Target, an FG-GAP repeat-containing protein from Parafilimonas (possibly one domain of it): MMLLPNIFHKYRCMKPSLFFTCLFLFIFSTVQSAAQSKKFDTTVKMGEQGFRVECNNKNADKNEVTVSPINLQVSGRKPSFSVYGKVLNAFTDDMNDDGRPDLAICVYSGDNDAIGSVVAISYNADKGFDPIFFPDIYLDAKIREGYKGYDVFSPLTGTLMRKFPVYMPGDAADKPTGGTRVVQYKAMMENGRQSFKVLRSYDTK

Starting binder, an antibody Fv: VH: QVQLVESGGNVVQPGRSLRLSCTASGFLLRHYAMHWVRQAPDKGLEWVAIIRFGKDKKFYADSVKGRFTISRDNSKDTLYLQMNSLRAEDTAVYYCAKNMGFALLESLFDVWGQGTTVTVSS VL: DIQMTQSPSTLSASVGDRVTITCRASQSISDYLAWYQQKPGKAPKLLIYKANWYLSGVPSRFSGSGSGTEFTLTISGLQPDDFATYYCQQSKDRITFGQGTKVEIK

The predicted pose of the binder on its target:
């Protein structure tokens, strides 16, 4: 007789995305607290191909990130770059529909490392790696309403998902009451540059 | 639309003080690292100072350290440069510049103001 | 500070020419290099960062390359709009600019 999964796996059957989002935030927060005292060294794969992402996270504000390709033919140097914040997650998917893995690195900054963003790159056999620009949430007046961070990023079938709690006026930092905002992004080529564009945005309660 | 507008440039004597302002619109200043960059007449660009977001850590070029102070008032979306003990070599057009992104790559200046002119002469 | 040296200081060229501007760092800056274009009376405009990553709307005739201490900006098929002063900038350790390269019409 199959045992029920642990409490977190059981919630998959209960659906709706609001409950799953809250549970994921608890799991992410716990992992994030442990990771704040540790180096980030994680390998992410799509099939047999992927990336190893390394960041020692030792500095309070500016950290170096190194990306090592896994089973990808590249010429030139491994990407390394500075970010303002700490790397707390990474994932890979085919986000630009070229059949090759792309990398998203989740960077968190600000008070309590709450403000999330993404450094994303695509693999290009000729040039090594090219950026996929991730839009700055503070430049989108509609989406930023009630935003105070605690973002969770994930792939969904070639798109990038961003979820965060919405704060109503007067909410305490640990008690957002505006539900969860979900933003779905798709990588698109525009003016010779790849960037994520918002496909849709909606709130759940 | 994202915009930066500097003000407060003037002609002053050596040893005097001057405060420059830079007002941001189209974005919230508190979420970005902000810079001052200057350009002396017929010369190249020289980075002057940065204020990082979050804890507002500040760094200065050696040429101005101890004399200049970068600061901001986030309630007014205004960046400041307090310039004390001014010298003739501080004569320049002063630009405020926005760092590209808030939690991303290096000090890269994607939005600039049009500049304000400071002239230090006796 | 890391010194950035550009060459040439001035370059005369005709529309359609291929021009190359070089930038040398006094010590390795990996690929933490940006290129700016500045026209008279205007603020600089960021074109390229990370040596060869391009901002939106930068014409394909602009290309950047290099790493370590040697970097180039190439314009293949110079257009009238490209006559300007170009600056390299490092951000490996603090921020320093090259002295500039003025591209003039021949």
């Amino acid at each position: 007789m199959m045992l029920l999964p642990n409490i977190f796996h059981k919630y998959r059957c209960m659906k709706p995305s609001l409950f799953f989002t809250c549970l994921f935030l608890f799991i992410f927060s716990t992992v994030q607290s442990a990771a704040q005292s540790k180096k980030f060294d994680t390998t992410v794969k799509m099939g047999e191909q992927g990336f190893r992402v390394e960041c020692n996270n030792k500095n309070a504000d500016k950290n170096e990130v190194t990306v090592s390709p896994i089973n990808l033919q590249v010429s030139g140097r491994k990407p390394s770059f500075s970010v303002y914040g700490k790397v707390l997650n990474a994932f890979t998917d085919d986000m630009n529909d070229d059949g090759r893995p792309d990398l998203a690195i989740c960077v968190y900054s600000g008070d309590n490392d709450a403000i999330g963003s993404v450094v994303a790159i695509s693999y290009n056999a000729d040039k090594g790696f090219d950026p996929i620009f991730f839009p700055d949430i503070y430049l989108d007046a509609k989406i930023r309403e009630g935003y105070k961070g605690y973002d969770v990023f994930s792939p969904l079938t070639g798109t990038l998902m961003r979820k965060f709690p919405v704060y109503m006026p007067g909410d305490a930092a640990d008690k957002p009451t505006g539900g969860t905002r979900v933003v779905q992004y798709k990588a698109m080529m525009e003016n010779g540059r790849q960037s994520f564009k918002v496909l849709r945005s909606y709130d759940t309660k | 639309q994202v915009q930066l507008v500097e003000s407060g440039g003037n002609v002053v004597q050596p040893g005097r003080s001057l405060r420059l302002s830079c007002t941001a619109s189209g974005f919230l200043l508190r979420h970005y690292a902000m810079h001052w960059v200057r350009q002396a007449p017929d010369k190249g660009l020289e980075w002057v100072a940065i204020i990082r977001f979050g804890k507002d850590k500040k760094f200065y070029a050696d040429s101005v350290k101890g004399r200049f102070t970068i600061s901001r008032d986030n309630s007014k979306d205004t960046l400041y440069l307090q310039m004390n003990s001014l010298r003739a070599e501080d004569t320049a057009v002063y630009y405020c510049a926005k760092n590209m992104g808030f939690a991303l790559l290096e000090s890269l200046f994607d939005v600039w103001g049009q500049g304000t002119t400071v002239t230090v002469s006796s | 500070d890391i010194q950035m040296t550009q060459s040439p200081s001035t370059l005369s060229a005709s529309v359609g020419d291929r021009v190359t501007i070089t930038c040398r760092a006094s010590q390795s800056i990996s690929d933490y290099l940006a290129w700016y274009q500045q026209k008279p009376g205007k603020a600089p405009k960021l074109l390229i960062y990370k040596a060869n990553w391009y901002l939106s709307g930068v014409p394909s005739r602009f290309s950047g390359s290099g790493s370590g201490t040697e970097f180039t900006l190439t314009i293949s098929g110079l257009q009238p709009d490209d006559f300007a002063t170009y600056y390299c900038q490092q951000s490996k350790d603090r921020i320093t600019f090259g002295q500039g390269t003025k591209v003039e019409i021949k």

The site centers on the target strand from Ser80 to Tyr84, with Asp61, Lys62, Glu64 and Arg77 nearby. It extends over Val119, Ile121 and Pro131 to Asp136 and Tyr138. Binder residues are prefixed H: (heavy) or L: (light) and numbered sequentially along each chain, while target residues have no prefix. All structures and effects on binding here are computed, not measured. Each mutant is made from, and compared with, the parent, meaning the best design so far.

The first mutant is L:p.Ser56Thr, in CDR-L2, where the serine grazes Glu190, Asn191 and Arg193. The predicted takeaway is that binding deteriorates sharply. The mutant cannot be placed on the target with confidence. Such slight contacts do not explain so large an effect from an added methyl group.

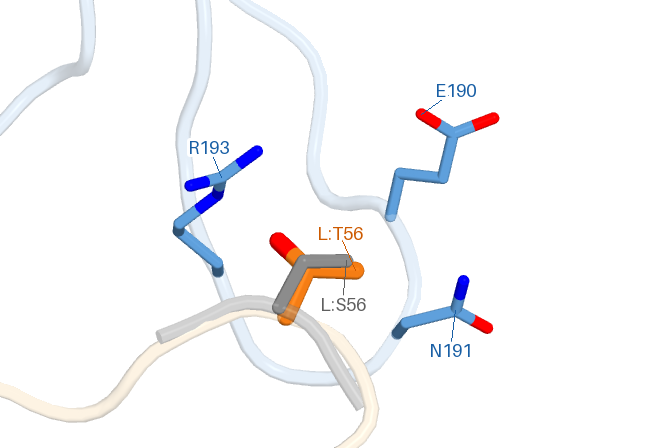
L:p.Ser56Thr laid onto the parent's pose near Glu190, Asn191 and Arg193, with the old side chain gray, the new one orange and target residues blue. In every panel, a dashed line is a polar contact in that particular model; the text follows the consensus of the predictions, so the two can differ.

H:p.Leu105Gly removes a CDR-H3 side chain that only brushes Ser82 and Tyr84. If this replacement is made, the binder is expected to bind better. The glycine backbone hydrogen-bonds to Lys62 and to the backbone of Ser82. Losing the side chain probably lets the loop lie close enough to pair with the target strand. This mutant becomes the parent.

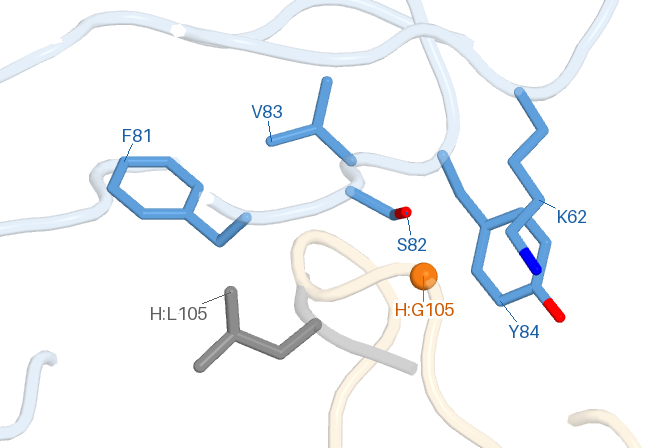
H:p.Leu105Gly beside Lys62 and the Phe81 to Tyr84 strand.

Next door, H:p.Leu104Tyr replaces a leucine that rests on Val119. Compared with the parent, it is predicted to roughly preserve affinity. The tyrosine only skims Phe81 through Tyr84. Elsewhere L:Trp53 gains packing on Phe81, while L:Gly57 loses its backbone hydrogen bond with Asn191. These gains and losses may cancel, and the leucine stays.

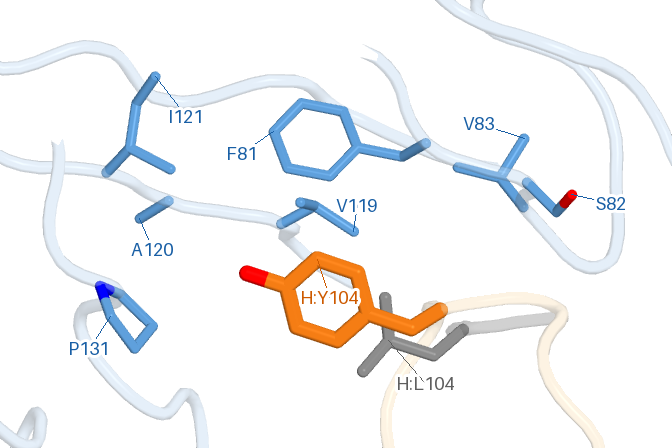
H:p.Leu104Tyr among Phe81, Val83, Val119, Ile121 and Pro131.

H:p.Gly105Glu puts an acid where the backbone bonds to Lys62 and Ser82. The computed verdict is severe impairment, and no reliable complex emerges. Although Lys62 offers a positive charge, a long, charged side chain is probably hard to accommodate so close to the strand.

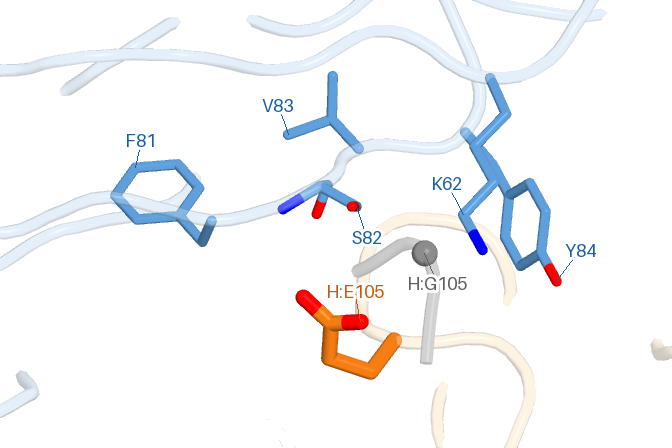
H:p.Gly105Glu laid onto the parent's pose beside Lys62, Ser82 and Tyr84.

H:p.Phe102Pro + H:p.Gly105Ala + L:p.Leu55Met changes that glycine again, along with a phenylalanine lying across Ile115, Ser117, Asp136 and Tyr138 and a leucine just reaching Arg193. Here the modelled binding holds about steady. The proline keeps only the Asp136 contact, and the methionine stays marginal. The alanine packs against Lys62 and Ser82 through Tyr84 and retains the backbone pairing with Ser82. A methyl group thus appears to fit, at least in this combination, but the parent is kept.

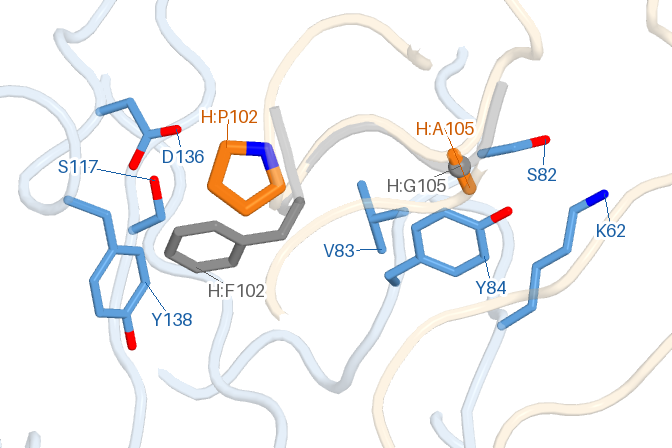
H:p.Gly105Ala and H:p.Phe102Pro with Lys62, Ser82, Tyr84, Asp136 and Tyr138.

H:p.Phe102Met + H:p.Leu104Ser + L:p.Ser56Trp alters the same phenylalanine, the leucine on Val119 and the serine near Arg193. With these replacements, the binder is predicted to bind worse. The methionine holds on to Asp136 and Tyr138, and the tryptophan lies against Glu190, Arg193 and Gln194. However, H:Ser104 makes no contact with Val119, and the L:Gly57 bond to Asn191 disappears. Lost hydrophobic packing is a plausible cause, though no replacement is isolated. Since tryptophan still allows a complex, bulk alone is unlikely to explain the earlier threonine result.

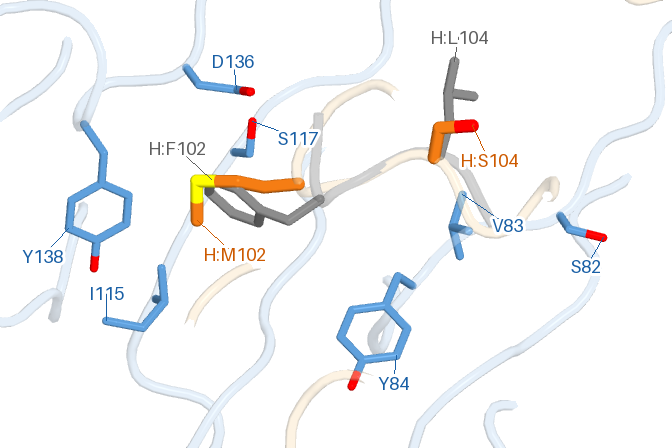
H:p.Phe102Met and H:p.Leu104Ser near Ser82, Tyr84, Ile115, Asp136 and Tyr138.

In H:p.Ser107Leu + L:p.Asp31Ser + L:p.Tyr49Met, the outgoing serine and tyrosine lightly touch Tyr84 and Pro131, respectively, and the aspartate forms a salt bridge with Arg77. This set is predicted to reduce affinity greatly. Neither H:Leu107 nor L:Ser31 keeps a stable contact, and the bond to Asn191 is lost, while L:Met49 and H:Met100 settle on Phe133. The missing salt bridge is a likely contributor, though the other replacements may share the blame.

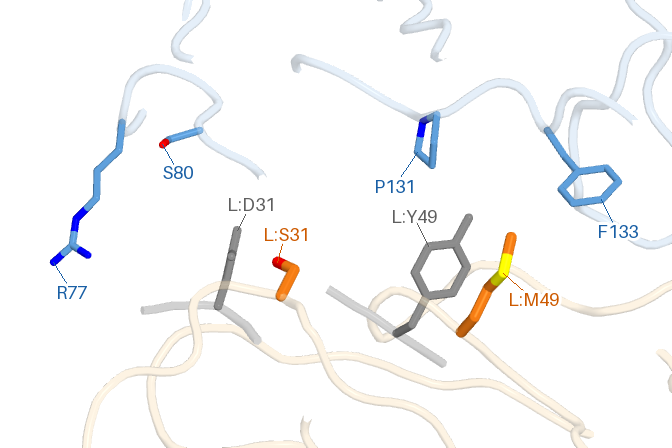
L:p.Asp31Ser and L:p.Tyr49Met with Arg77, Ser80, Pro131 and Phe133.

H:p.Phe53His exchanges a CDR-H2 ring that sits against Tyr84. If it is introduced, the predicted verdict is improvement. The histidine keeps that packing and adds a hydrogen bond from its own backbone to Tyr84, while L:Trp53 picks up Phe81. The smaller, more polar ring may let the loop settle more favorably around the tyrosine. This mutant is the new parent.

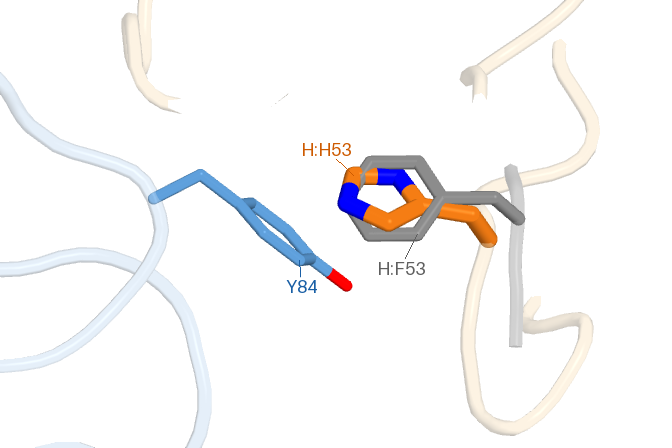
H:p.Phe53His next to Tyr84.

H:p.Tyr32Pro + H:p.Gly105Ser + L:p.Leu55Phe replaces a CDR-H1 tyrosine that hydrogen-bonds to Asp136 and leans on Tyr138, the glycine paired with Ser82, and the leucine near Arg193. The takeaway from the prediction is that binding deteriorates badly. The proline and phenylalanine find no lasting partner, and H:Phe102 slips off Asp136. The serine still packs on the strand, but without the glycine's hydrogen bonds. Weakening two regions at once could account for the drop, although their shares cannot be separated.

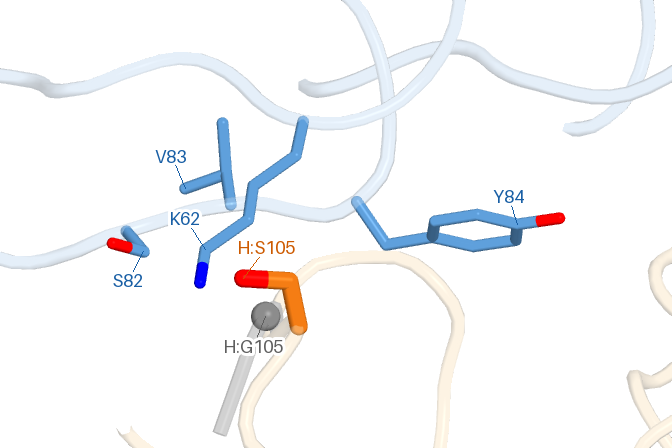
H:p.Gly105Ser beside Lys62, Ser82, Val83 and Tyr84.

H:p.Gly101Ser + H:p.Phe102Val + H:p.Ser107Glu lies wholly in CDR-H3. The glycine grazes Asp136, the phenylalanine spans Ile115, Ser117, Asp136 and Tyr138, and the serine has no persistent contact in this parent. With this set, the binder is expected to bind better. H:Glu107 forms a salt bridge with Lys62 and a hydrogen bond to Tyr84, while H:Ser101 and H:Val102 touch the target only lightly. H:Asn99 also bonds to Tyr84 and H:Leu104 packs on Phe81 and Val119, though H:Tyr32 leaves Tyr138 and H:Ala103 leaves Val107. The new charge pair is an attractive explanation, but the gain belongs to the set, which is carried forward whole.

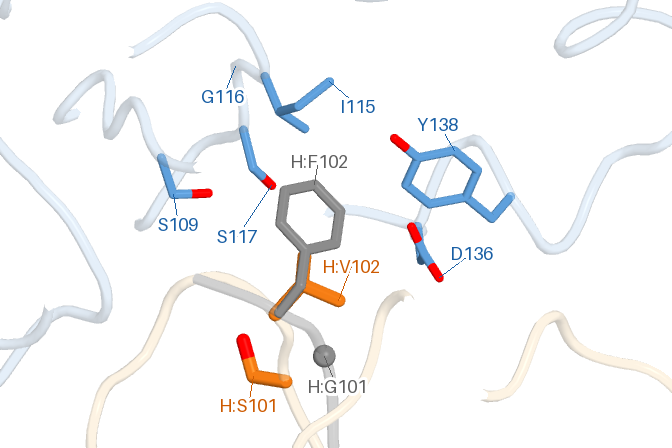
H:p.Phe102Val and H:p.Gly101Ser near Ile115, Ser117, Asp136 and Tyr138.

L:p.Tyr32Arg replaces a CDR-L1 tyrosine that hydrogen-bonds to Glu64 and the Ser82 backbone. Relative to the parent, it is predicted to leave affinity about the same. The arginine forms a salt bridge with Glu64, lies along Phe81 and hydrogen-bonds to Ser82. It seems to do the same job by different chemistry, and the tyrosine is retained.

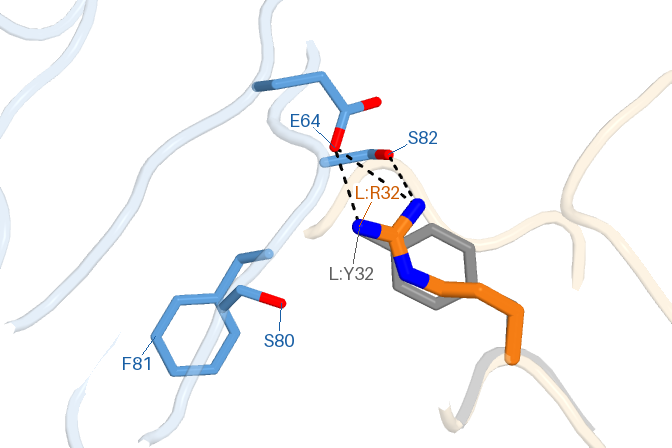
L:p.Tyr32Arg with Glu64, Ser80, Phe81 and Ser82.

H:p.Val102Pro changes a residue with only glancing contacts to Tyr84, Ser117 and Asp136. The computed verdict is essentially no change. The proline brushes Tyr84 and Ser117, while H:Ala103 regains Val107 and H:Lys57 packs on Asp61. The loop apparently tolerates a constrained backbone here without profiting from it, so valine stays.

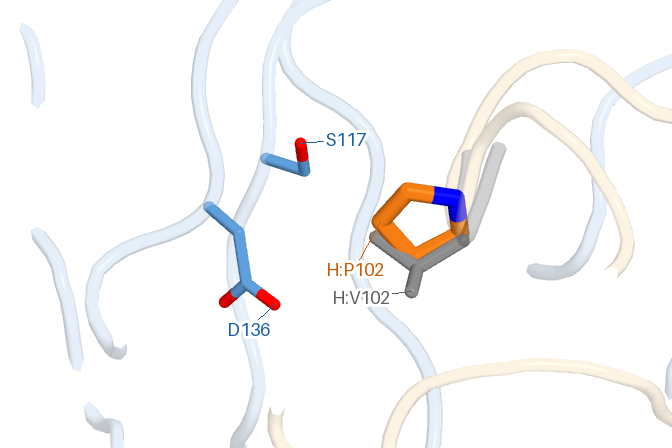
H:p.Val102Pro near Ser117 and Asp136.

H:p.Leu28Ala + H:p.Arg30Ser + H:p.Ala33Ser alters CDR-H1, where the leucine rests on Arg144, the arginine has no regular partner and the alanine just reaches Tyr84. The predicted takeaway is that binding holds roughly steady. None of the new residues engages the target consistently, though the H:Glu106 backbone gains a hydrogen bond to Tyr84. The Arg144 contact looks dispensable, and the parent is unchanged.

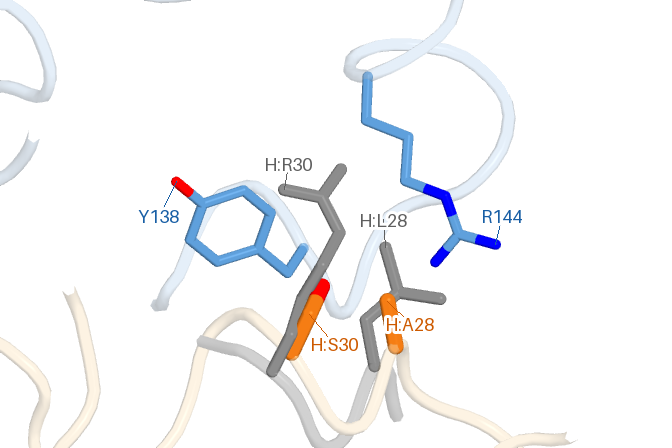
H:p.Leu28Ala and H:p.Arg30Ser near Tyr138 and Arg144.

H:p.Arg52Phe + H:p.Gly105Leu + H:p.Glu106Ile replaces an arginine that is salt-bridged to Asp61 but close to the like-charged Lys62, the glycine bonded to Lys62 and Ser82, and a glutamate skimming Ser82 and Tyr84. If these replacements are made, the binder is expected to bind far worse. No dependable binding geometry is found. Restoring leucine reverses an earlier gain, but the starting design forms a complex with it, so the lost salt bridge or the isoleucine probably contributes too.

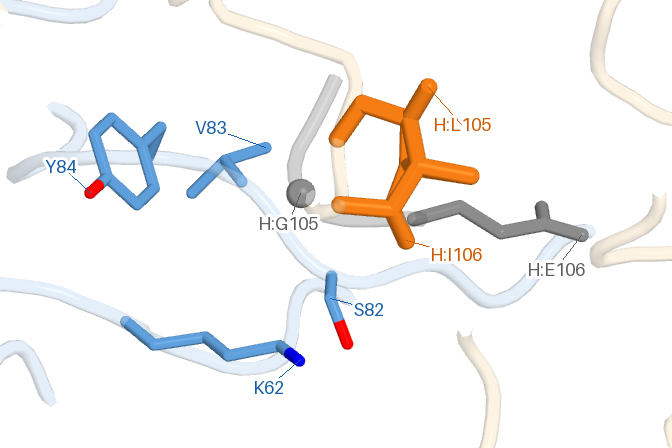
H:p.Gly105Leu and H:p.Glu106Ile laid onto the parent's pose beside Lys62, Ser82 and Tyr84.

H:p.Lys57Leu removes a CDR-H2 charge that forms a salt bridge with Asp61 in the starting design but only grazes it in this parent. The replacement is predicted to preserve affinity, more or less. The leucine is just as loosely engaged, and the charge may be redundant while H:Arg52 pairs with Asp61. The lysine is kept.

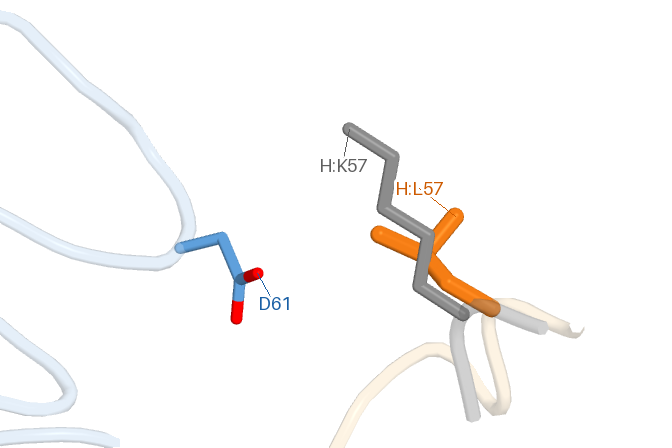
H:p.Lys57Leu next to Asp61.

L:p.Asp31Arg + L:p.Tyr49Met + L:p.Asn52Tyr reverses the charge paired with Arg77 and replaces residues that lightly touch Pro131 and Arg77, respectively. The predicted verdict is heavy impairment. The arginine has no stable contact, the methionine again lies on Phe133, and the new tyrosine skims Lys127 and Phe129. H:Val102 gains packing on Asp136 and Tyr138, but H:Asn99 loses its bond to Tyr84. Repulsion from Arg77 is plausible. However, both mutants that remove L:Asp31 also carry L:p.Tyr49Met, so the two effects remain entangled.

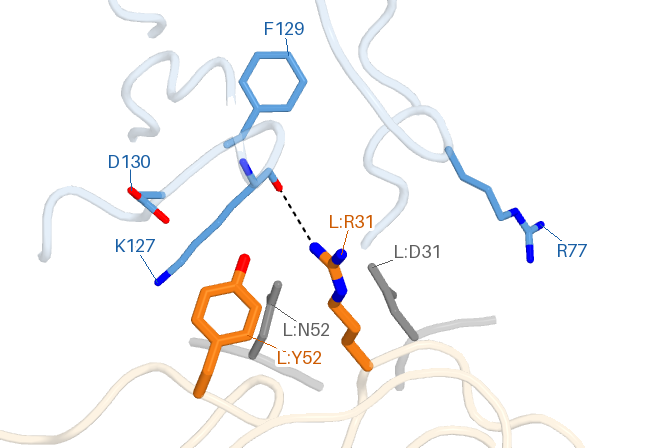
L:p.Asp31Arg and L:p.Asn52Tyr with Arg77, Lys127, Phe129 and Asp130.

The best design overall is H:p.Phe53His + H:p.Gly101Ser + H:p.Phe102Val + H:p.Leu105Gly + H:p.Ser107Glu, with the light chain unchanged. Its interface is modelled with confidence, and it is predicted to bind far better than the starting design.

Final binder: VH: QVQLVESGGNVVQPGRSLRLSCTASGFLLRHYAMHWVRQAPDKGLEWVAIIRHGKDKKFYADSVKGRFTISRDNSKDTLYLQMNSLRAEDTAVYYCAKNMSVALGEELFDVWGQGTTVTVSS VL: DIQMTQSPSTLSASVGDRVTITCRASQSISDYLAWYQQKPGKAPKLLIYKANWYLSGVPSRFSGSGSGTEFTLTISGLQPDDFATYYCQQSKDRITFGQGTKVEIK

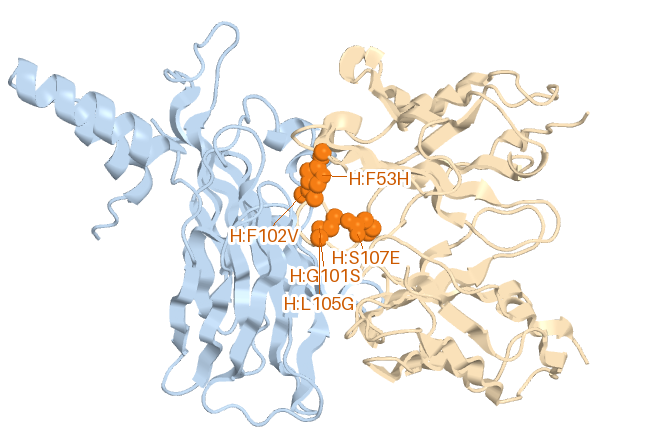
The whole final complex, with the target pale blue, the binder pale orange and side chains that differ from the start as orange spheres.

The predictions favor a binder whose CDR-H3 backbone lies close against the target strand at Ser82. That calls for glycine at H:105, with alanine tolerated in one combination. Around Tyr84 they favor histidine at H:53, supported by H:Asn99 and the H:Ala103 backbone. They also favor glutamate at H:107, reaching Lys62 and Tyr84, though it is tested only alongside H:Ser101 and H:Val102. Hydrophobic cover comes from H:Leu104 on Phe81 and Val119, where tyrosine is tolerated, and from L:Trp53 on Phe81, Ile121 and Pro131, which is never varied.

Around this core, the predictions favor keeping complementary partners: an acid at L:31 for Arg77, arginine at H:52 for Asp61, tyrosine at H:32 for Asp136, and tyrosine or arginine at L:32 for Glu64. The case for L:Asp31, H:Arg52 and H:Tyr32 rests on combined mutants. H:28, H:30, H:33, H:57 and H:102 appear permissive. The clearest things to avoid are glutamate or leucine at H:105 and, for reasons the contacts do not reveal, threonine at L:56. Serine at H:104 or H:105 and methionine at L:49 are suspect, since they appear only in combinations predicted to bind worse.